# Editing a minibinder against a DUF4347 protein

The target is a DUF4347 domain-containing protein from *Actinoplanes tereljensis*.

Target sequence: MPVTDHPPLNVASPDCAKAFYAGLHPRCVRLHHAAGLADLRRVLARHRAAGLITLDLIGHSTRHHHLLRLGATPIDMLNPVVARFFRTLTLPPTIAAVRLLGCETAVSDAGRRTLRLLAHALRIPVYGTLAPLLKSHSNADGFDPAFRHLLVEAAALPTGAGRW

Starting binder: MSEEELSFLLYDMMEKFFDENEDEFDEEFDFDKDSIIVFIMFLAYLYRKLGGSEEGRELIRFAVRYYEENYLQ

Structure prediction before any mutation:
Amino acid sequence: MPVTDHPPLNVASPDCAKAFYAGLHPRCVRLHHAAGLADLRRVLARHRAAGLITLDLIGHSTRHHHLLRLGATPIDMLNPVVARFFRTLTLPPTIAAVRLLGCETAVSDAGRRTLRLLAHALRIPVYGTLAPLLKSHSNADGFDPAFRHLLVEAAALPTGAGRW
Amino acid sequence: MSEEELSFLLYDMMEKFFDENEDEFDEEFDFDKDSIIVFIMFLAYLYRKLGGSEEGRELIRFAVRYYEENYLQ
């Protein structure tokens, strides 16, 4: 699966990244922290890369809907604040995909809806996860490509899952 | 309507809200700090557009409950 072999730009919620990213290589210039959308905007505004990358958003998932959180902010496209942010966001052209790296971000109805709406708003591939993410799923650069089978693209999700 | 159907309609109305009210969100408007105001403005928009029908009021009640349960604390 070519979700891409591109290196990740890692944007981690401060409250979950401590143990998960303690082992990242010191020259991973692509590790940033975001406690919300304003921080994410700042990371993207300062981003400079020579080649294609993925944007990896890393955080705990909400308890009931399994939506990825940056700090206290769930990525939920039914929240008008969140929806407007992503609707008006212009991603740097080097970002080839966005990956929502929380536990089971592609499993619930709310999670799948979020992935589809986000892909629509951003006009690039968006990925979620099919399982809880473990420390062993990451290497020195971020999410380990050996575990790409845990990822699913929004475009591959069944339309209207749960309507039946 | 199912919760999934209401969610789809709510997002559709949200896109229309942004399109029709773009001038009310100038560069100085801070969506993060003014989130409560944004919710109120959107609910008022729904009421103006849809409050005259029972179907519209069903969507409004869904939105109020969804936001109260998840974001208004």

Every structure and binding effect described here is computed, and none is measured.

## 1. p.Ser2Thr and p.Phe8Trp

Neither the binder's Ser2, in a loop, nor its Phe8, in helix 1, holds a steady target contact. With both edits, predicted affinity rises, and this candidate becomes the running best. Trp8 lies against target Arg116, Leu117 and His120, while Thr2 only grazes the target. The larger ring probably helps by reaching this helical surface, though the edits are not tested separately.

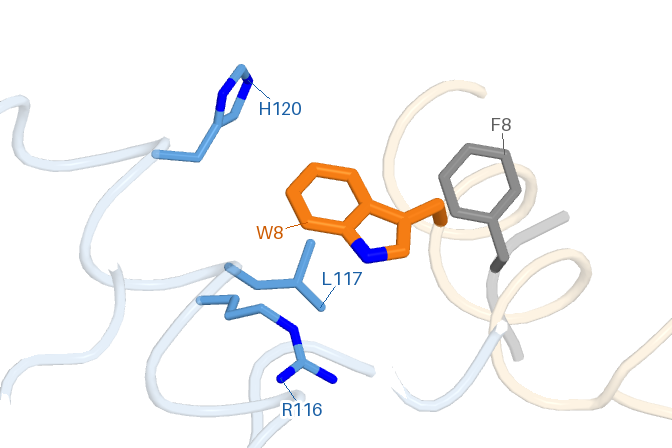
The p.Phe8Trp site, with the old side chain gray, the new one orange, and target Arg116, Leu117 and His120 blue. Throughout, dashed lines are the polar contacts of just the one model drawn; the description keeps to bonds found in a majority of the models.

## 2. p.Asp32Glu

Asp32, in a binder loop, has no lasting contact with the target. The candidate is expected to be a stronger binder, and the edit is carried forward. Glu32 hydrogen-bonds to the backbone of target Leu37 and Ala38 and rests against Leu37. The charge is unchanged, so the extra methylene likely supplies the necessary reach.

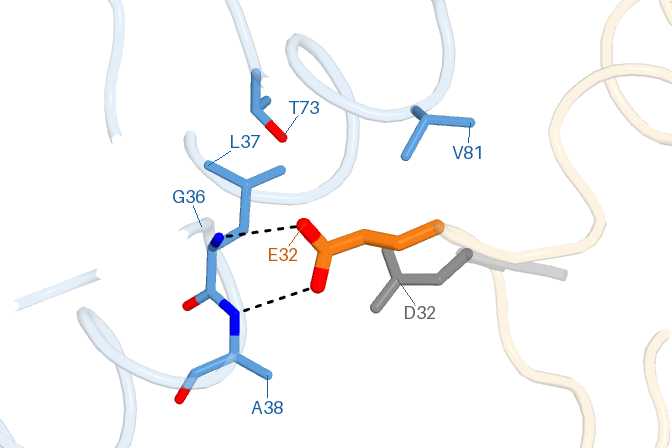
p.Asp32Glu beside target Leu37, Ala38 and Thr73.

## 3. p.Phe18His and p.Asp26Gly

Phe18, in binder helix 1, sits against target Pro80 and Arg84; the binder's loop residue Asp26 has no steady partner. Predicted binding is much weaker. His18 keeps both neighbors and hydrogen-bonds to the Pro80 backbone, but binder Glu22 loses its salt bridge to Arg84. A more polar ring, a floppier loop or both could be responsible.

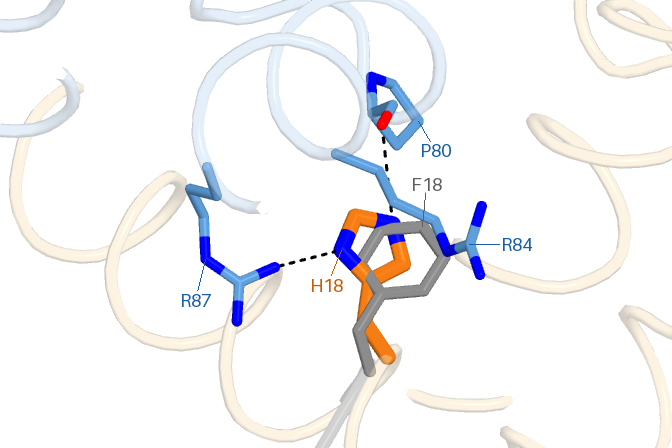
p.Phe18His with target Pro80, Arg84 and Arg87.

## 4. p.Phe18His and p.Arg65Lys

The same edit beside target Pro80 and Arg84 is paired with one at Arg65, a noncontacting residue in binder helix 3. Predicted affinity falls sharply. His18 again bonds to the Pro80 backbone, while binder Phe31 loses target Val81 and Arg84. Suspicion falls on the shared histidine, although neither pairing isolates it.

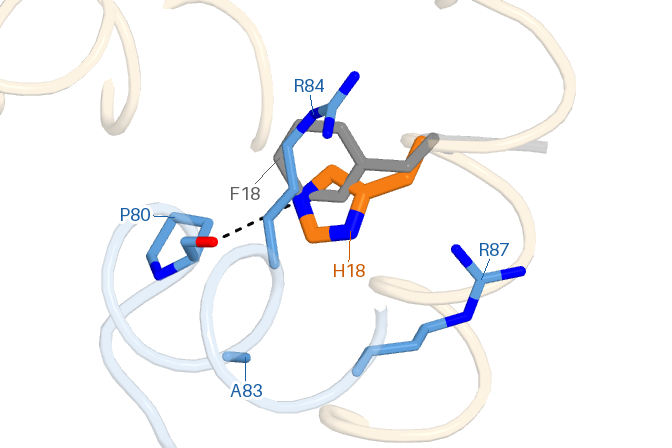
p.Phe18His among target Pro80, Ala83, Arg84 and Arg87.

## 5. p.Glu3Lys and p.Tyr11Leu

In binder helix 1, Glu3 has no stable contact, whereas Tyr11 touches target Met77, Ala83, Leu117 and His120. The pair is predicted to be very damaging. The binder shifts, placing Leu11 against target Pro80, Val81 and Arg84, and binder Ser7 loses its contacts. Either the charge reversal or the smaller side chain might drive the move.

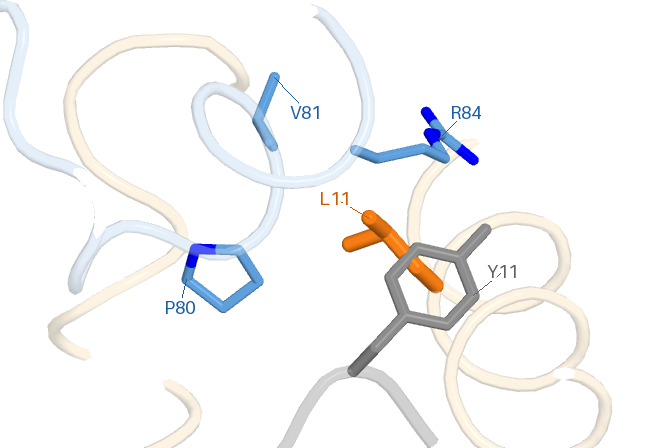
p.Tyr11Leu near target Pro80, Val81 and Arg84, with the old binder overlaid on the new pose.

## 6. p.Glu15Pro

Glu15, in binder helix 1, only brushes target Arg87 and His120. The edit is predicted to be tolerated, with no gain, and the running best stays. Pro15 and binder Tyr11 now lean on Arg87, while binder Asp19 and Glu22 lose their salt bridges. Proline usually strains a helix, so the new contacts may be offsetting several costs.

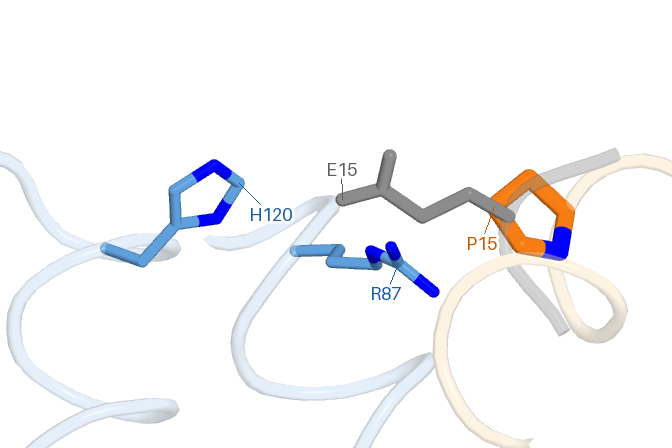
p.Glu15Pro beside target Arg87 and His120.

## 7. p.Tyr11Leu and p.Glu68Asn

Binder Tyr11 spans target Met77, Ala83, Leu117 and His120; Glu68, in binder helix 3, has no steady contact. Predicted binding is about the same, and neither edit is kept. Leu11 touches only Leu117, suggesting that a smaller hydrophobic residue can suffice. That points toward p.Glu3Lys, or the combination, as the problem in candidate 5.

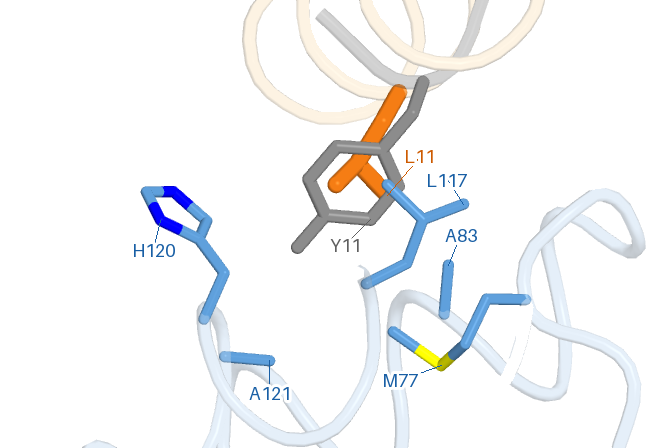
p.Tyr11Leu with target Met77, Ala83, Leu117 and His120.

## 8. p.Phe31Asn

From its loop, binder Phe31 presses against target Val81 and Arg84. This candidate is expected to be a much weaker binder. Asn31 finds no lasting partner, and binder Glu22 loses its salt bridge. A short polar amide probably cannot replace a ring that covers valine and the aliphatic stem of arginine.

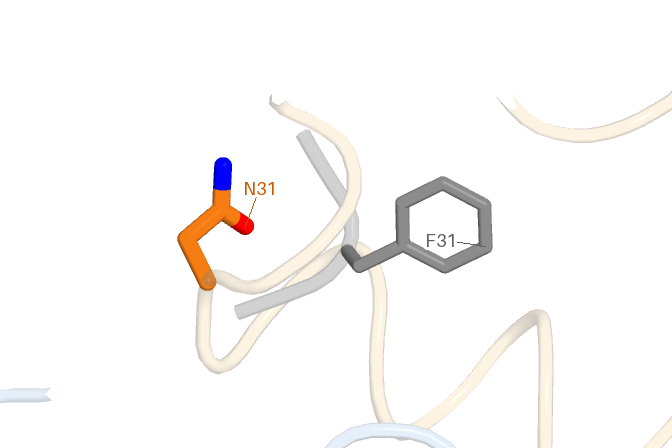
p.Phe31Asn, with the old binder overlaid on the new pose and no target residue close enough to draw.

## 9. p.Ile40Leu

Ile40, in binder helix 2, makes no steady target contact. Predicted affinity is essentially unchanged, so the running best stands. Leu40 makes none either, as seems reasonable for a conservative swap outside the interface.

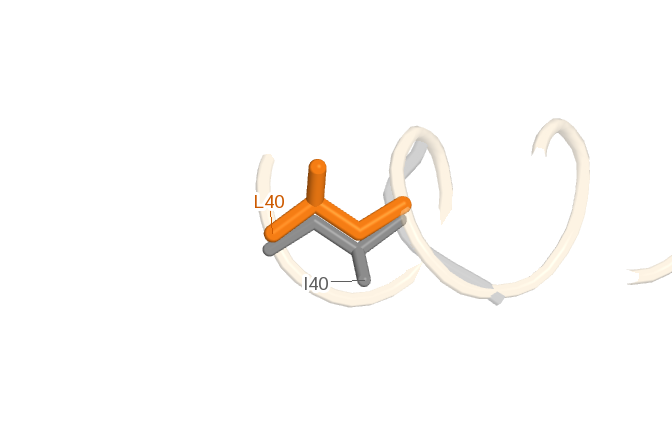
p.Ile40Leu, with no target residue near enough to show.

## 10. p.Glu3Lys and p.Asp23Glu

Glu3 and Asp23 both lie in binder helix 1 without persistent target contacts. Predicted affinity falls steeply. The binder cannot be placed reliably, and contacts do not explain why. Lys3 also appears in candidate 5, so an unfavorable charge effect near this arginine-rich target is plausible but unproven.

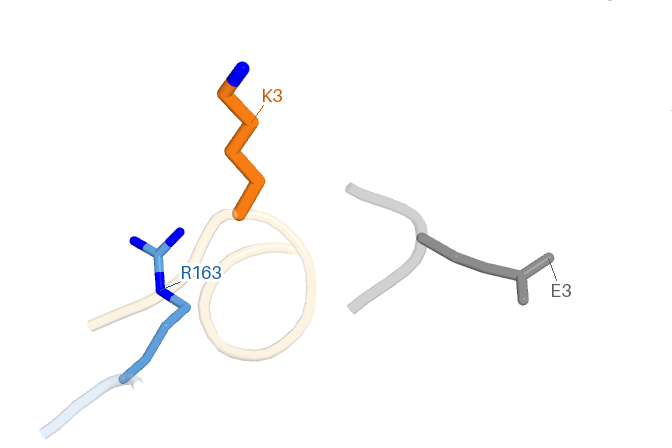
p.Glu3Lys near target Arg163, with the candidate overlaid on the earlier pose.

## 11. p.Ser7Trp and p.Phe31Lys

Ser7, in binder helix 1, touches target Leu78 and hydrogen-bonds to target Arg113; binder Phe31 covers target Val81 and Arg84. Predicted binding is far weaker. Trp7 reaches target Leu78, Arg113, Arg116 and Leu117 but lacks the hydrogen bond, and Lys31 holds no contact. Given candidate 8, losing Phe31 could be explanation enough.

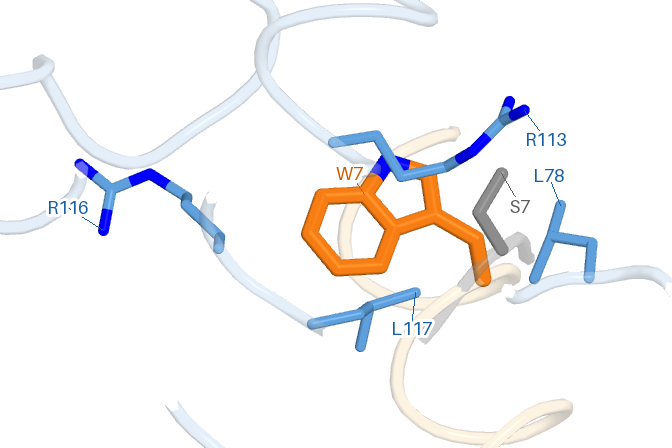
p.Ser7Trp among target Leu78, Arg113, Arg116 and Leu117.

## 12. p.Met14Arg and p.Phe31Thr

Met14, in binder helix 1, lies along target Leu78, Asn79 and Pro80, and binder Phe31 meets target Val81 and Arg84. Together the edits are predicted to be severely damaging. No dependable pose emerges. Placing a charge against a largely nonpolar patch may compound the loss of the ring.

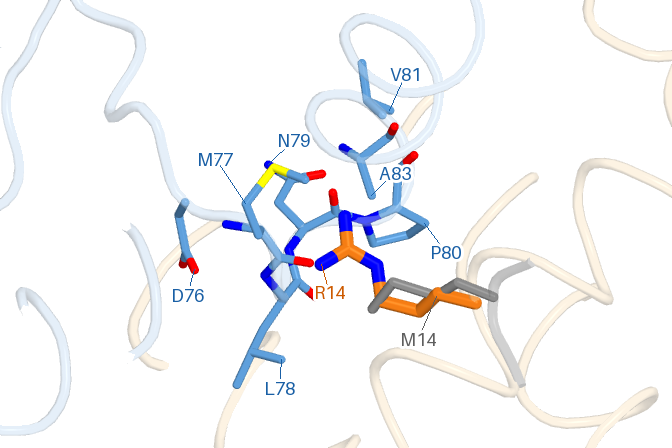
p.Met14Arg near target Leu78, Asn79 and Pro80, overlaid on the earlier pose.

## 13. p.Leu10Phe and p.Tyr11Phe

In binder helix 1, Leu10 skims target Leu78, while Tyr11 contacts target Met77, Ala83, Leu117 and His120. Predicted affinity falls a long way. The pose shifts, with Phe10 against Leu78 and Phe11 retaining only Leu117. Since leucine at position 11 can be tolerated, the missing hydroxyl is an unlikely sole cause; added bulk at position 10 may displace the helix.

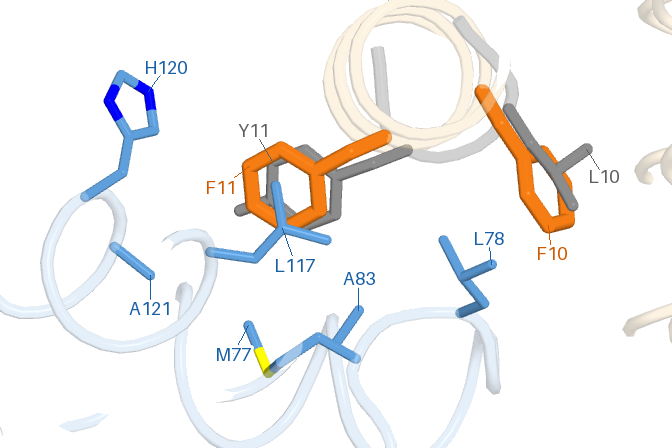
p.Leu10Phe and p.Tyr11Phe with target Met77, Leu78, Leu117 and His120.

## 14. p.Glu22Asn and p.Glu32Val

Glu22, in binder helix 1, forms a salt bridge with target Arg84, and binder Glu32 bonds to the backbone of target Leu37 and Ala38. A much weaker binder is expected. Its placement is uncertain. Both carboxylates are gone, and valine's side chain cannot hydrogen-bond. Candidate 6 tolerates losing the bridge, which makes position 32 the likelier cause.

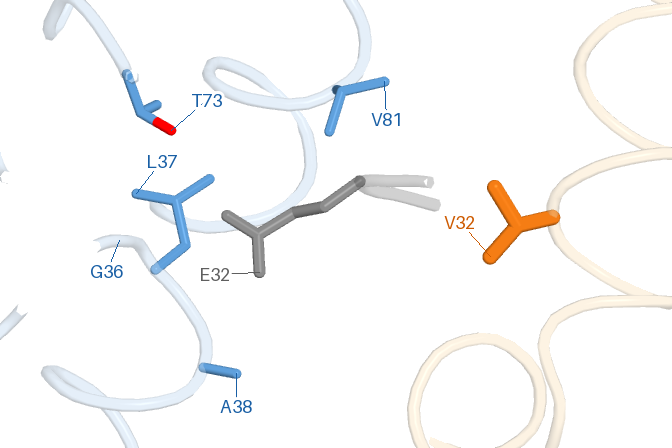
p.Glu32Val near target Leu37 and Ala38, overlaid on the earlier pose.

## 15. p.Phe18His

Binder Phe18, which rests on target Pro80 and Arg84, is now edited alone. Predicted binding is weaker. His18 bonds to the Pro80 backbone and touches target Ala83 and Arg84, while binder Phe31 leaves its usual partners for target Thr73. The hydrogen bond apparently does not repay the loss of a nonpolar ring. The larger drops in candidates 3 and 4 suggest that their second edits add to the cost.

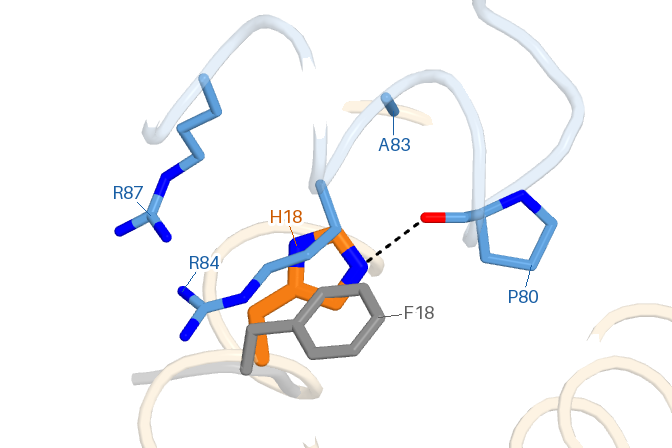
p.Phe18His beside target Pro80, Ala83, Arg84 and Arg87.

## 16. p.Phe31Lys and p.Glu32Lys

In the binder loop, Phe31 engages target Val81 and Arg84, and Glu32 engages target Leu37 and Ala38. Predicted affinity falls heavily. Neither lysine keeps a steady contact, and binder Trp8 and Tyr11 both lose target His120. Flexible, positive side chains seem to replace neither the ring nor the hydrogen-bond acceptor.

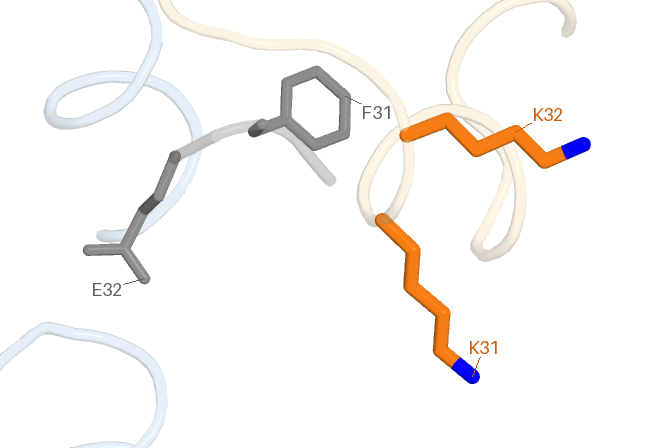
p.Phe31Lys and p.Glu32Lys, with the old binder overlaid on the new pose and no target residue within drawing range.

## 17. p.Glu32Leu and p.Tyr67Leu

Binder Glu32 bonds to the target backbone at Leu37 and Ala38. Tyr67, in binder helix 3, does so at Leu78 and also touches target Pro80. The candidate is expected to be a far weaker binder. It yields no trustworthy pose, perhaps because leucine can supply neither side chain's hydrogen bonding; each edit's share is unknown.

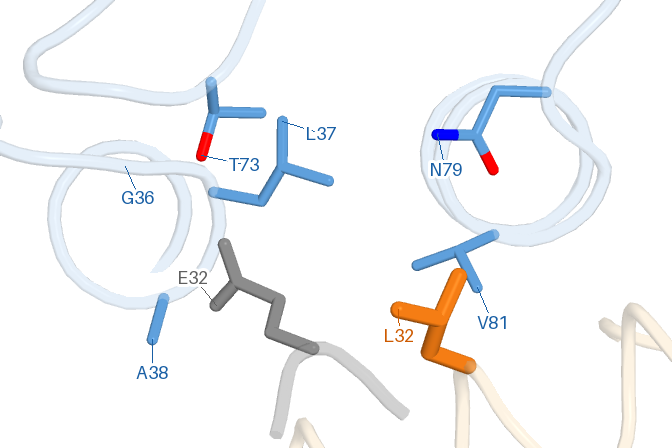
p.Glu32Leu near target Leu37, Ala38 and Thr73, overlaid on the earlier pose.

## 18. p.Glu32Ser

Only binder Glu32, the partner of target Leu37 and Ala38, changes here. The edit is predicted to be highly damaging. Ser32 holds no target contact, and binder Glu22 loses its salt bridge. Serine can hydrogen-bond, but like the original aspartate it is probably too short.

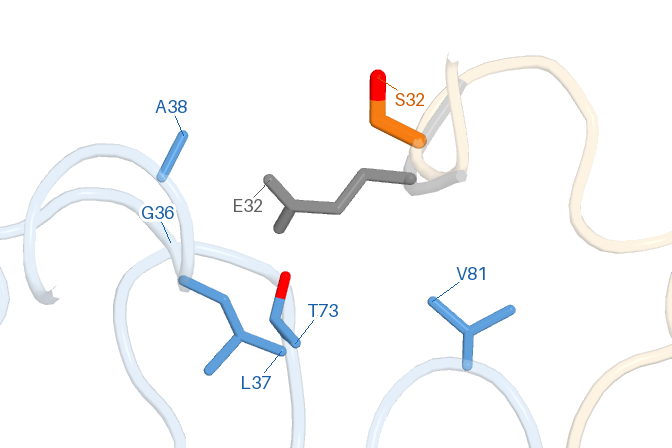
p.Glu32Ser with target Leu37, Ala38 and Thr73.

## 19. p.Ser7Ala and p.Glu32Met

Binder Ser7 touches target Leu78 and bonds to target Arg113, while binder Glu32 bonds to the backbone of target Leu37 and Ala38. With both replaced, predicted binding is much weaker. The pose is unresolved. Alanine lacks the hydroxyl, and methionine offers length without a carboxylate, so lost hydrogen bonds at either site may be responsible.

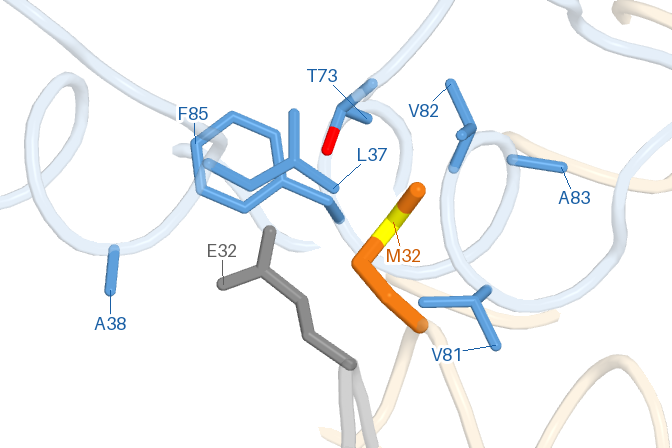
p.Glu32Met near target Leu37, Ala38 and Val81, overlaid on the earlier pose.

## What the predictions favor

The overall best is candidate 2, which carries p.Ser2Thr, p.Phe8Trp and p.Asp32Glu. It is expected to be a much stronger binder than the start, and its interface is modelled with confidence.

Final binder: MTEEELSWLLYDMMEKFFDENEDEFDEEFDFEKDSIIVFIMFLAYLYRKLGGSEEGRELIRFAVRYYEENYLQ

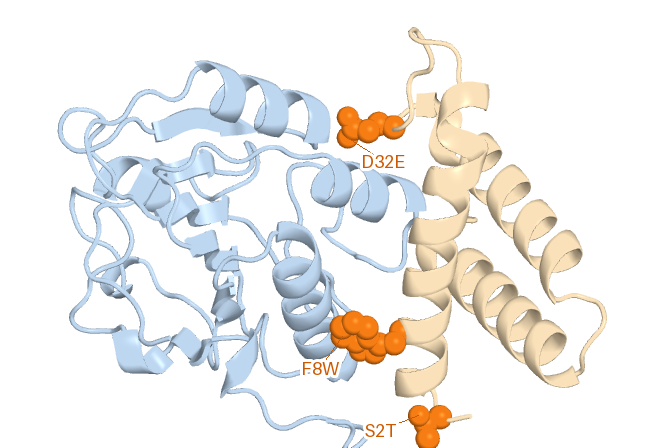
The final complex, with the target pale blue, the binder pale orange and the side chains that differ from the start as orange spheres.

The predictions favor nonpolar cover over the target's Leu78 to Val81 stretch, supplied by binder Met14, Phe18, Phe31, Val38, Phe39 and Phe62. Single edits support phenylalanine over the polar alternatives at 18 and especially 31. Binder Tyr66, Tyr67 and Tyr71 add packing and hydrogen bonds around target Asp76 and Leu78, though none is tested alone.

Binder position 32 does best with glutamate, apparently for a carboxylate that reaches the backbone of target Leu37 and Ala38. Along the target helix from Arg113 to His120, the favored binder offers a hydrogen bond from Ser7, a broad ring at 8 and a hydrophobic side chain at 11, where leucine can stand in for tyrosine. The salt bridges from binder Asp19 and Glu22 appear more negotiable.

The predictions argue against polar replacements at binder positions 18 and 31 and against shortening Glu32 or removing its carboxylate. On the weaker evidence of paired edits, they also discourage positive charge at 3 or 14 and extra bulk at 10.